Mutating a nanobody against a BrnT family toxin

The surface covered by this nanobody (VHH) consisted of two short helical stretches, their adjoining loops and some neighbouring strand residues. It belonged to a BrnT family toxin from the Microgenomates group, and the sequence used may be one domain of that protein. Every structure and outcome described here was computed, and none was measured.

Target sequence: MTVIKSLVWDDWNIDHIARHNVNPEEVEWVCSTRNVFAKGKQGTYKVIGQTQSGRYLTVIVAPRGRGWFYPVTARDSDKKEKRNVKNKIRT

Starting nanobody: QVQLVESGGGLVQAGGSLRLSCAASGFTSDRLLMRWYRQAPGKEREWVAAIISRTGSTYYADSVKGRFTISRDNAKNTVYLQMNSLKPEDTAVYYCNVLDYARPGSPGSYWGQGTQVTVSA

Modelled complex:
């Protein structure tokens, strides 16, 4: 739950998530609050959770060492992802 | 020291225009996400528009797309919000916000004092 200690931001990933209508604060919230954290492809991880406003986001992060992660992309969660988070929160 | 100074708010009739300015000083980085937020009475603060200082890329909330334009003066850290076709629903205190993303692990977010925009029917 607290695997992610800090996120790394640069011009590229800020611009990239903005194309999906996602703000850095939404990603920070999802990564630092209750979420589903799962291993992804090529050493990445999938982080699924709700923003403060209740929006369901799926964030793909790449590790940068010592608890630092780089958000590669973020998008609205699909139906399966939402159900997974809802089941975890309800239990 | 970091300072954000907003100006340009006021009273305007529906269909009118206003231009807000935010003079930002004291930043040592050009890796800034410069944004406008607004808060209407009894409502939560909402994001309105953003510009990335290094790339010039702009983004807007759906409620203001096509009516508002965010821009930045290249020679200064001054960001503008041109608000056209104003509606009573745009009535709010508008806040300038700057996120300095050059500092991973401690991303600084700075807020201005706000400027009132009132749109009368």
């Amino acid at each position: 739950m607290t695997v992610i200690k800090s996120l790394v931001w640069d011009d590229w990933n800020i611009d990239h998530i903005a194309r999906h209508n996602v703000n850095p604060e939404e990603v920070e919230w999802v990564c630092s609050t209750r979420n589903v954290f799962a291993k992804g492809k090529q050493g990445t991880y999938k982080v699924i959770g709700q923003t403060q406003s209740g929006r369901y986001l799926t964030v793909i992060v790449a590790p940068r060492g010592r608890g630092w992660f780089y958000p590669v992309t973020a998008r609205d969660s699909d139906k399966k992802e939402k159900r997974n988070v809802k089941n975890k929160i309800r239990t | 020291q970091v300072q954000l100074v907003e100006s340009g708010g006021g009273l305007v009739q529906a269909g009118g225009s206003l231009r807000l300015s935010c003079a930002a000083s004291g930043f040592t980085s050009d890796r800034l996400l410069m944004r406008w937020y607004r808060q209407a009475p009894g409502k939560e603060r909402e994001w309105v528009a953003a510009i990335i200082s290094r790339t010039g890329s702009t983004y807007y909330a759906d409620s203001v797309k096509g009516r508002f334009t965010i821009s930045r003066d290249n020679a200064k850290n001054t960001v503008y919000l041109q608000m056209n076709s104003l509606k009573p629903e745009d009535t709010a205190v508008y806040y300038c916000n700057v996120l300095d993303y050059a500092r991973p692990g401690s991303p600084g977010s700075y807020w201005g004092q706000g400027t009132q925009v009132t749109v009368s029917a």

Residues were numbered sequentially along each chain, without an antibody numbering scheme. On the target, one helical stretch carried Asp11, Ile14, Asp15, Ala18 and Arg19, and the other Pro24, Glu25 and Glu28. Trp9, Asp10 and Asn21 to Asn23 lay in loops, while Ser6, Leu7 and Trp68 lay in strands.

In each round, a script mutated the best design so far, called the reference, and the variant was compared with it. All mutations were in the nanobody. The first reference was the starting sequence, which could not be placed on the target with confidence.

Round 1. Tyr101Trp, in CDR3, gave a poorer predicted binder. Tryptophan offered a larger aromatic face and lacked the tyrosine hydroxyl, but neither design had a reliable pose, so no contact could explain the difference. The starting sequence remained the reference.

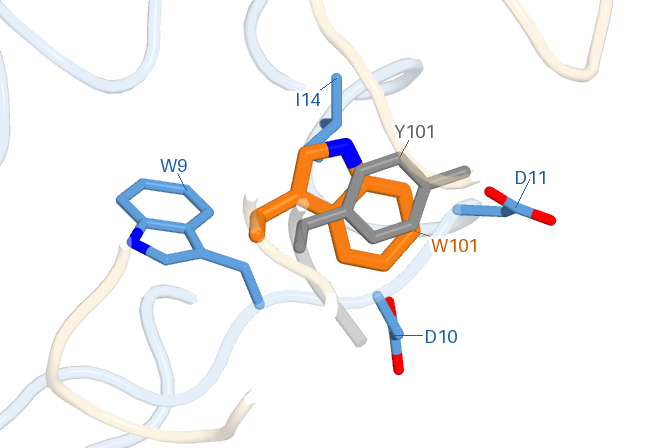
Tyr101Trp is shown with target Trp9, Asp10, Asp11 and Ile14, with the old side chain gray, the new one orange and the target's residues blue. Only one of the repeated predictions is pictured each time, with dashes for its possible hydrogen bonds; the description keeps to bonds found in a majority of the models.

Round 2. With Tyr101His/Gly105Tyr, both in CDR3, predicted binding was reduced. One mutation introduced a smaller, more polar ring, and the other put a bulky ring in place of a flexible glycine. The pose stayed uncertain and their effects could not be separated. Both were dropped.

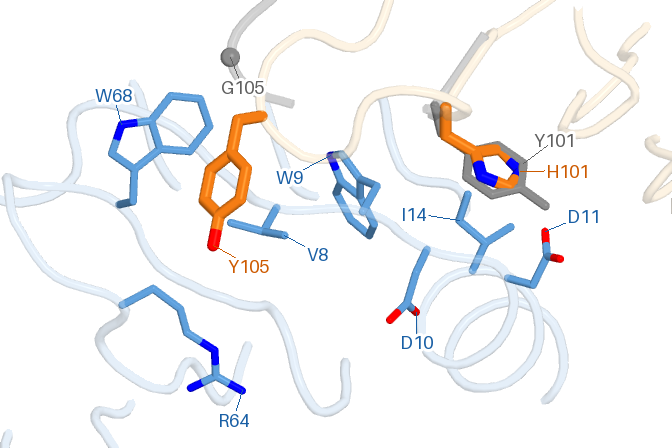
Tyr101His/Gly105Tyr is shown with target Val8, Trp9, Asp10, Asp11, Ile14, Arg64 and Trp68.

Round 3. Arg31Trp/Pro104Gly was inferior by the computed score and was not kept. It traded a positive charge in CDR1 for an aromatic ring and removed a backbone restraint from CDR3. Without a dependable model of the complex, the cause remained unclear.

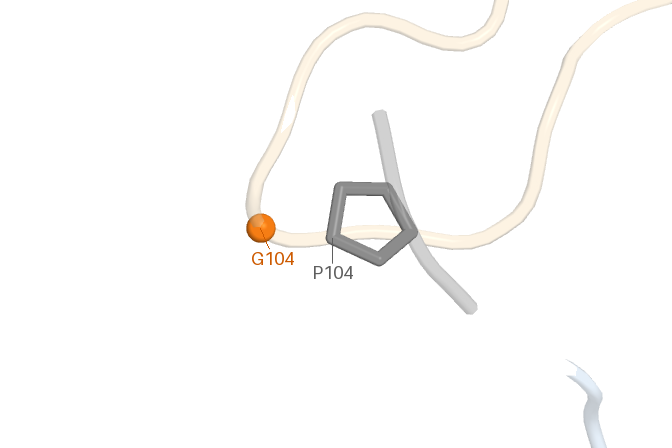
Pro104Gly is shown with no target residue close enough to be drawn.

Round 4. Gly105Lys reduced predicted binding. Lysine added a long, positive side chain to CDR3 and narrowed the backbone shapes available there, but the nanobody still found no definite position in which to judge either effect. Glycine stayed.

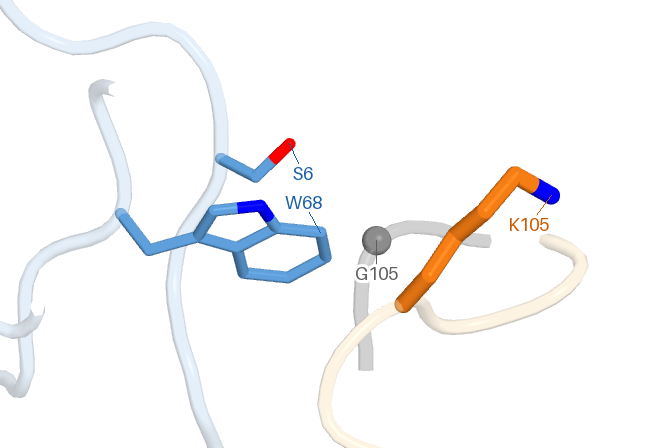
Gly105Lys is shown with target Ser6 and Trp68.

Round 5. The CDR2 mutation Tyr59Gly produced a poorer predicted binder. It removed the side chain altogether, leaving the placement unresolved and offering no contacts to interpret. The reference did not change.

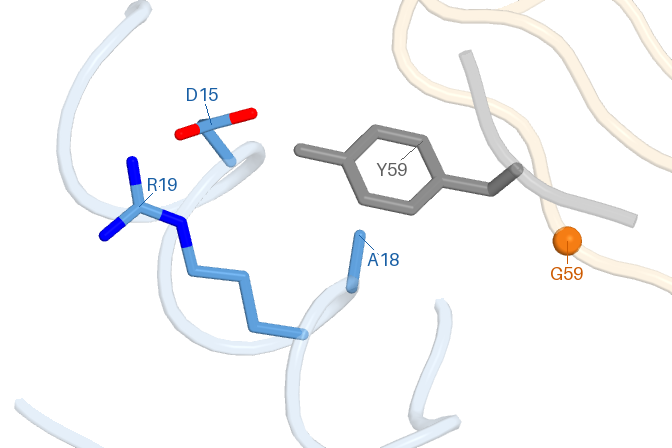
Tyr59Gly is shown with target Asp15, Ala18 and Arg19.

Round 6. Predicted binding was reduced by Tyr101Lys. A positive charge might have seemed suited to a surface rich in acidic residues, yet no trustworthy pose emerged. Like the earlier replacements of this CDR3 tyrosine, it was discarded.

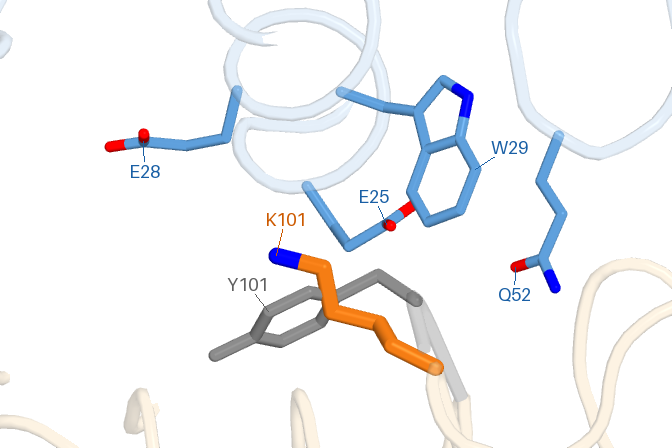
Tyr101Lys is shown with target Glu25, Glu28, Trp29 and Gln52.

Round 7. Tyr59Met made a far better predicted binder. The nanobody now took up a confident pose, in which Met59 of CDR2 rested against target Ala18 and Asn21, where the first helical stretch ran into a loop. Alanine's small methyl group leaves room for a nonpolar partner to approach closely. A plausible reading was that methionine fitted this spot, whereas tyrosine was too bulky and glycine supplied nothing to pack with. This variant became the reference.

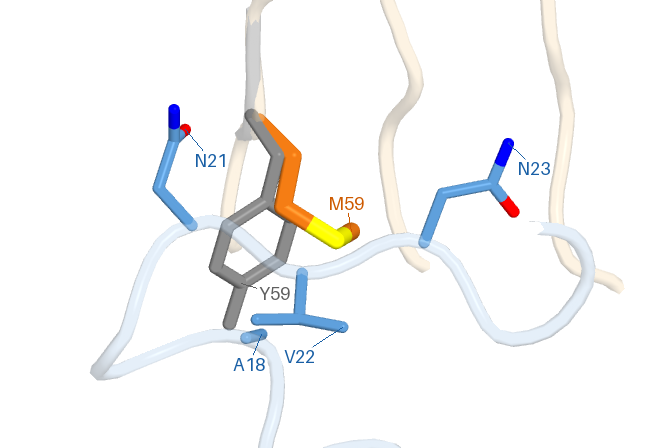
Tyr59Met is shown with target Ala18, Asn21, Val22 and Asn23.

Round 8. Leu99Phe, in CDR3, improved predicted binding. Leucine had made no consistent contact, but phenylalanine lay against target Trp9, Ile14, Pro24 and Glu25. The larger, flat ring probably reached a mostly nonpolar patch that leucine could not span.

The pose also shifted. Nanobody Leu33 met target Ile14, Thr55 met target Asp11, and Arg35 formed a salt bridge with target Glu25. In exchange, nanobody Arg31 lost its salt bridge to Asp11, and Tyr37 lost its hydrogen bond and packing with Glu25. Phe99 was carried forward alongside Met59.

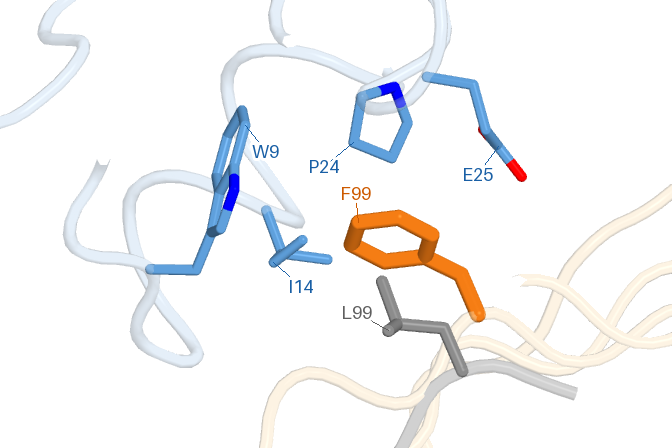
Leu99Phe is shown with target Trp9, Ile14, Pro24 and Glu25.

Round 9. Ile52Trp was far inferior by the computed score. In the reference, this CDR2 isoleucine sat against target Ile14 and Asp15, and with tryptophan the complex could no longer be modelled reliably. The large ring system probably lacked room against a helix that isoleucine already touched. Ile52 was retained.

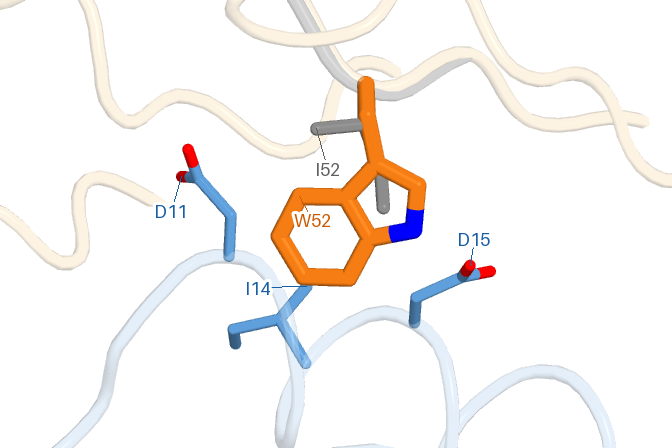
Ile52Trp is shown with target Asp11, Ile14 and Asp15.

Round 10. With Tyr101Phe, predicted binding was sharply reduced. Tyr101 of CDR3 had lain along target Trp9, Asp10, Asp11 and Ile14 and made a hydrogen bond to Asp11, while the variant had no secure pose. Only the hydroxyl had been removed, which suggested that its hydrogen bond was important and that a wholly nonpolar ring suited these acidic neighbours badly. The mutation was rejected.

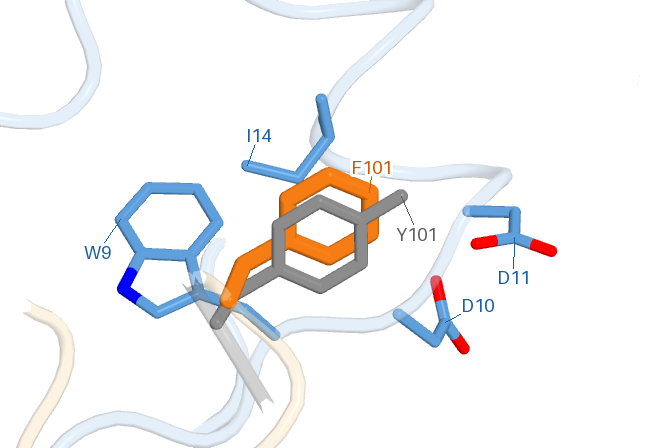
Tyr101Phe is shown with target Trp9, Asp10, Asp11 and Ile14.

Round 11. Pro104Met yielded a poorer predicted binder. The CDR3 proline had packed against target Trp68, whereas methionine found no lasting partner. Nanobody Arg31 regained its salt bridge to target Asp11, but Ser57 lost a hydrogen bond to target Arg19. Proline rings often stack well on aromatic side chains and also stiffen loops, and either property may have mattered. Pro104 stayed.

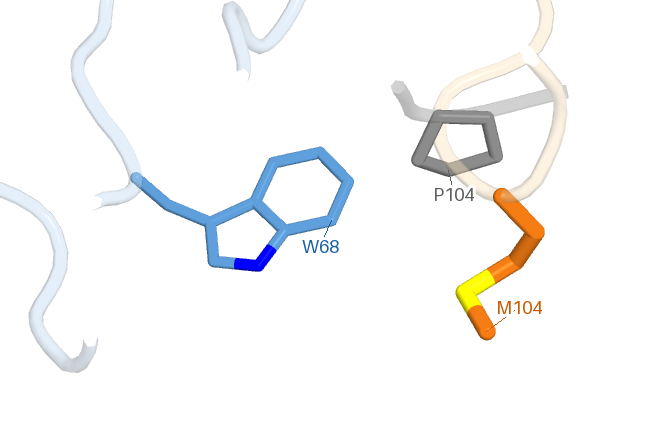
Pro104Met is shown with target Trp68.

Round 12. The pair Arg35Ile/Met59Val was superior by the computed score. In CDR1, position 35 gave up its salt bridge with target Glu25 and instead packed against Asn23. In CDR2, valine kept the contacts with target Ala18 and Arg19 that methionine made in the reference.

Elsewhere, the nanobody's framework Trp47 reached target Asn21, Asn97 made a hydrogen bond to target Asn23, and Phe99 extended to target Glu28. Shorter side chains may have let the nanobody settle closer to the loop between the helices, although neither mutation could be credited alone. Both entered the reference, joining Phe99.

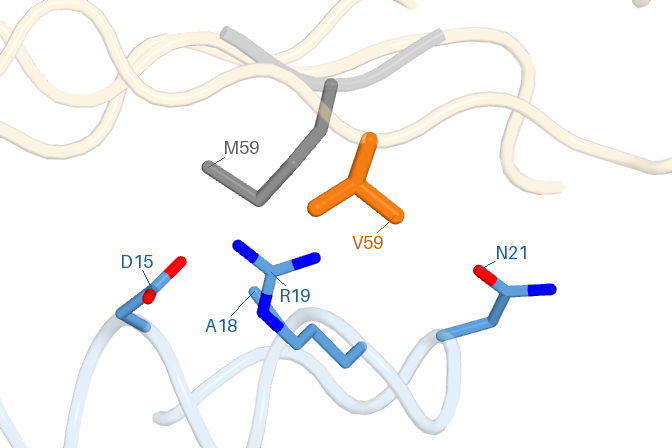
Met59Val is shown with target Asp15, Ala18, Arg19 and Asn21.

Round 13. Tyr101Ile was a far poorer predicted binder. Tyrosine's packing on target Trp9, Asp10, Asp11 and Ile14 and its hydrogen bond to Asp11 gave way to an uncertain pose. Isoleucine offered neither ring nor hydroxyl. Together with the earlier substitutions, this suggested that the site favored tyrosine's particular combination of shape and hydrogen bonding, and tyrosine was kept.

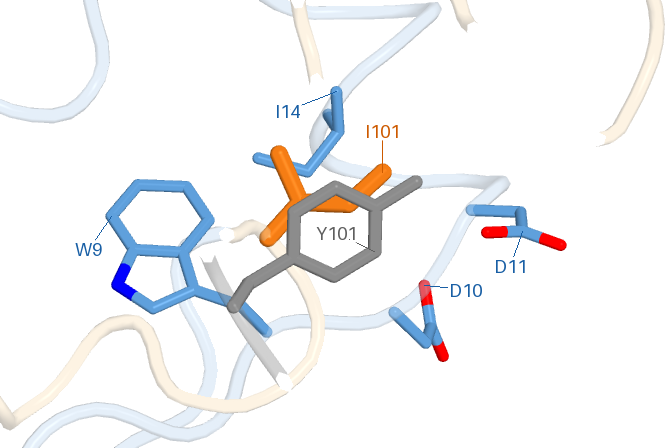
Tyr101Ile is shown with target Trp9, Asp10, Asp11 and Ile14.

Round 14. Asn97Leu/Phe99Leu, both in CDR3, greatly reduced predicted binding. Leu97 could not reproduce the hydrogen bond to target Asn23 and had no stable contact. Leu99 touched only target Glu25, giving up Trp9, Ile14, Pro24 and Glu28.

As the pose moved, nanobody Leu33 left target Ile14, Tyr37 switched its hydrogen bond from Asn23 to Glu25, and Trp47 slid from Asn21 to Asn23. The salt bridge from nanobody Arg31 to target Asp11 returned. Losing the phenylalanine ring was a likely contributor, given round 8, but the share due to Asn97Leu was unknown. Neither mutation was adopted.

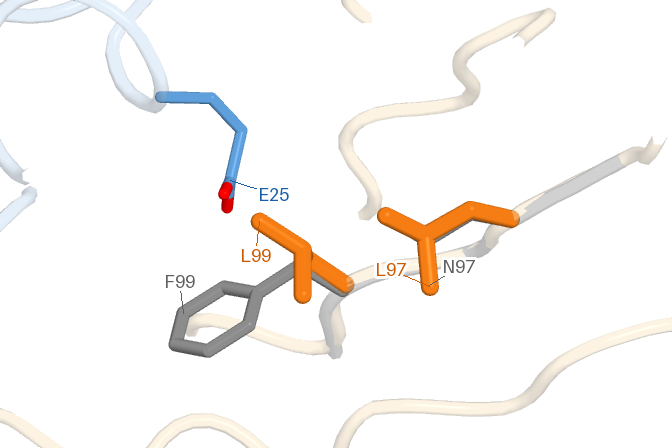
Asn97Leu/Phe99Leu is shown with target Glu25.

Round 15. After Val59Pro, predicted binding was essentially unchanged. Proline kept this CDR2 position's contact with target Ala18 but not with Arg19. Nanobody Thr55 moved from target Asp11 to Asp15, where it packed and made a hydrogen bond, while Phe99 and Pro107 lost touch with target Glu28. These changes may have roughly cancelled, and a modest nonpolar side chain against Ala18 seemed sufficient. The reference kept Val59.

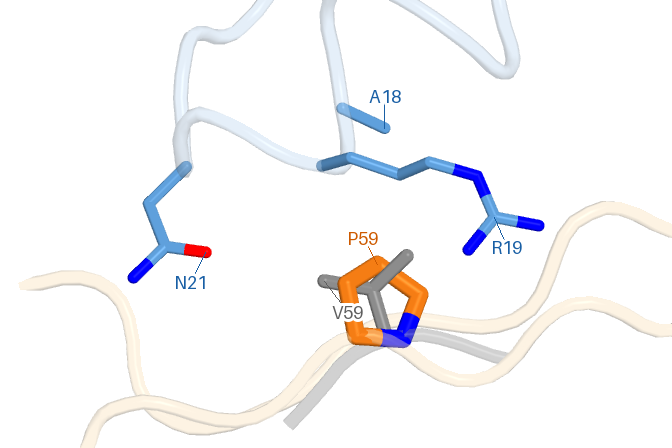
Val59Pro is shown with target Ala18, Arg19 and Asn21.

Round 16. By the computed score, the CDR3 pair Phe99Leu/Pro104Asn was far inferior. Leu99 only grazed target Pro24, in place of phenylalanine's broad contact, while Asn104 still lay against target Trp68.

The nanobody shifted, with Leu33 leaving target Ile14 and Tyr37 exchanging its hydrogen bond to Asn23 for packing on Glu25. Its Trp47 moved from target Asn21 to Asn23 and Glu26. The resemblance to round 14 pointed toward the shared Phe99Leu, though a cost from replacing proline could not be excluded. The reference stood.

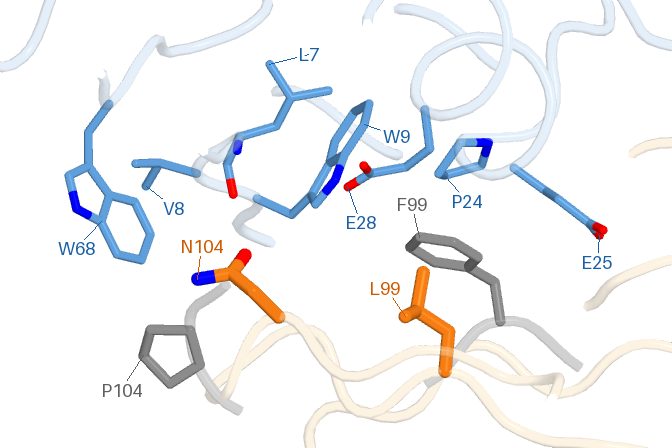
Phe99Leu/Pro104Asn is shown with target Leu7, Val8, Trp9, Pro24, Glu25, Glu28 and Trp68.

Round 17. Arg54Phe left predicted binding strongly reduced. The CDR2 arginine had packed against target Asp11 and formed a salt bridge with it, and without it the pose became unreliable. Phenylalanine could supply bulk but no partner for the carboxylate, which probably explained the loss. Arg54 was retained.

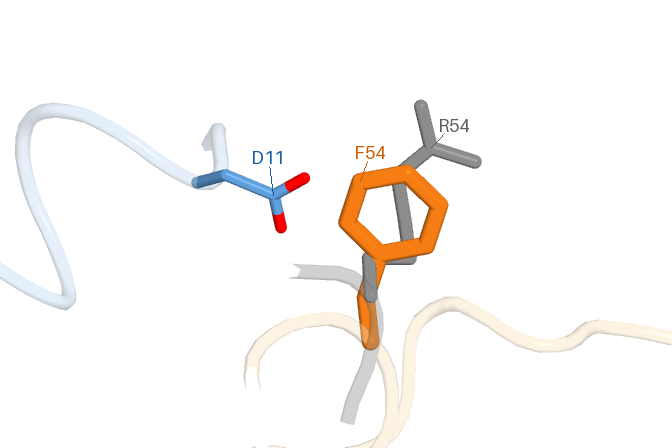
Arg54Phe is shown with target Asp11.

The best design overall was the reference from round 12, which differed from the start by Arg35Ile/Tyr59Val/Leu99Phe. It was a far better predicted binder than the starting nanobody and had a confidently modelled interface.

Final nanobody: QVQLVESGGGLVQAGGSLRLSCAASGFTSDRLLMIWYRQAPGKEREWVAAIISRTGSTVYADSVKGRFTISRDNAKNTVYLQMNSLKPEDTAVYYCNVFDYARPGSPGSYWGQGTQVTVSA

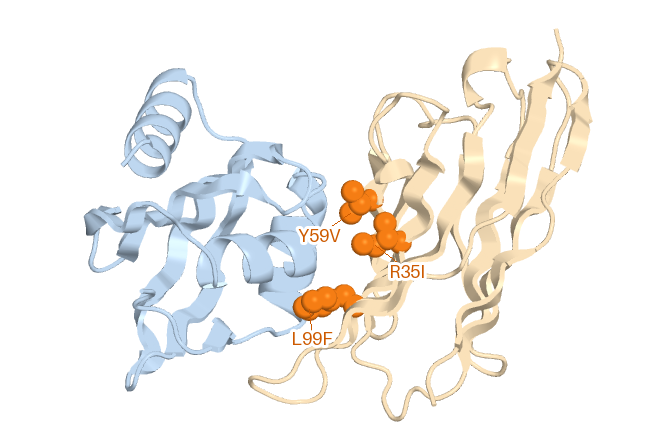
The whole final complex is shown with the target pale blue, the nanobody pale orange and the side chains that differ from the start as orange spheres.

For this target, the predictions favored nonpolar packing around Trp9, Ile14 and Pro24, combined with polar partners for Asp11. On the nanobody, that meant phenylalanine at 99 to span the nonpolar patch, tyrosine at 101 to pack and hydrogen bond to Asp11, and arginine at 54 to pair with its charge. Along the first target helix, they favored isoleucine at 52 against Ile14 and a modest nonpolar residue at 59 against Ala18, where methionine, valine and proline all served. Proline at 104 was preferred beside target Trp68.

Less directly tested support came from nanobody Ile35, Tyr37, Trp47 and Asn97 around the target's Asn21 to Asn23 loop. Nanobody Ser57 also made hydrogen bonds to target Asp15 and Arg19, as Ser109 and Trp111 did to target Glu25.

The predictions argued against tryptophan at 52, tyrosine or glycine at 59, leucine at 99, methionine at 104, and removing the charge at 54 or the hydroxyl at 101. Salt bridges were best judged individually, since the one from Arg54 appeared important, while those from Arg31 and Arg35 were lost in rounds that improved predicted binding.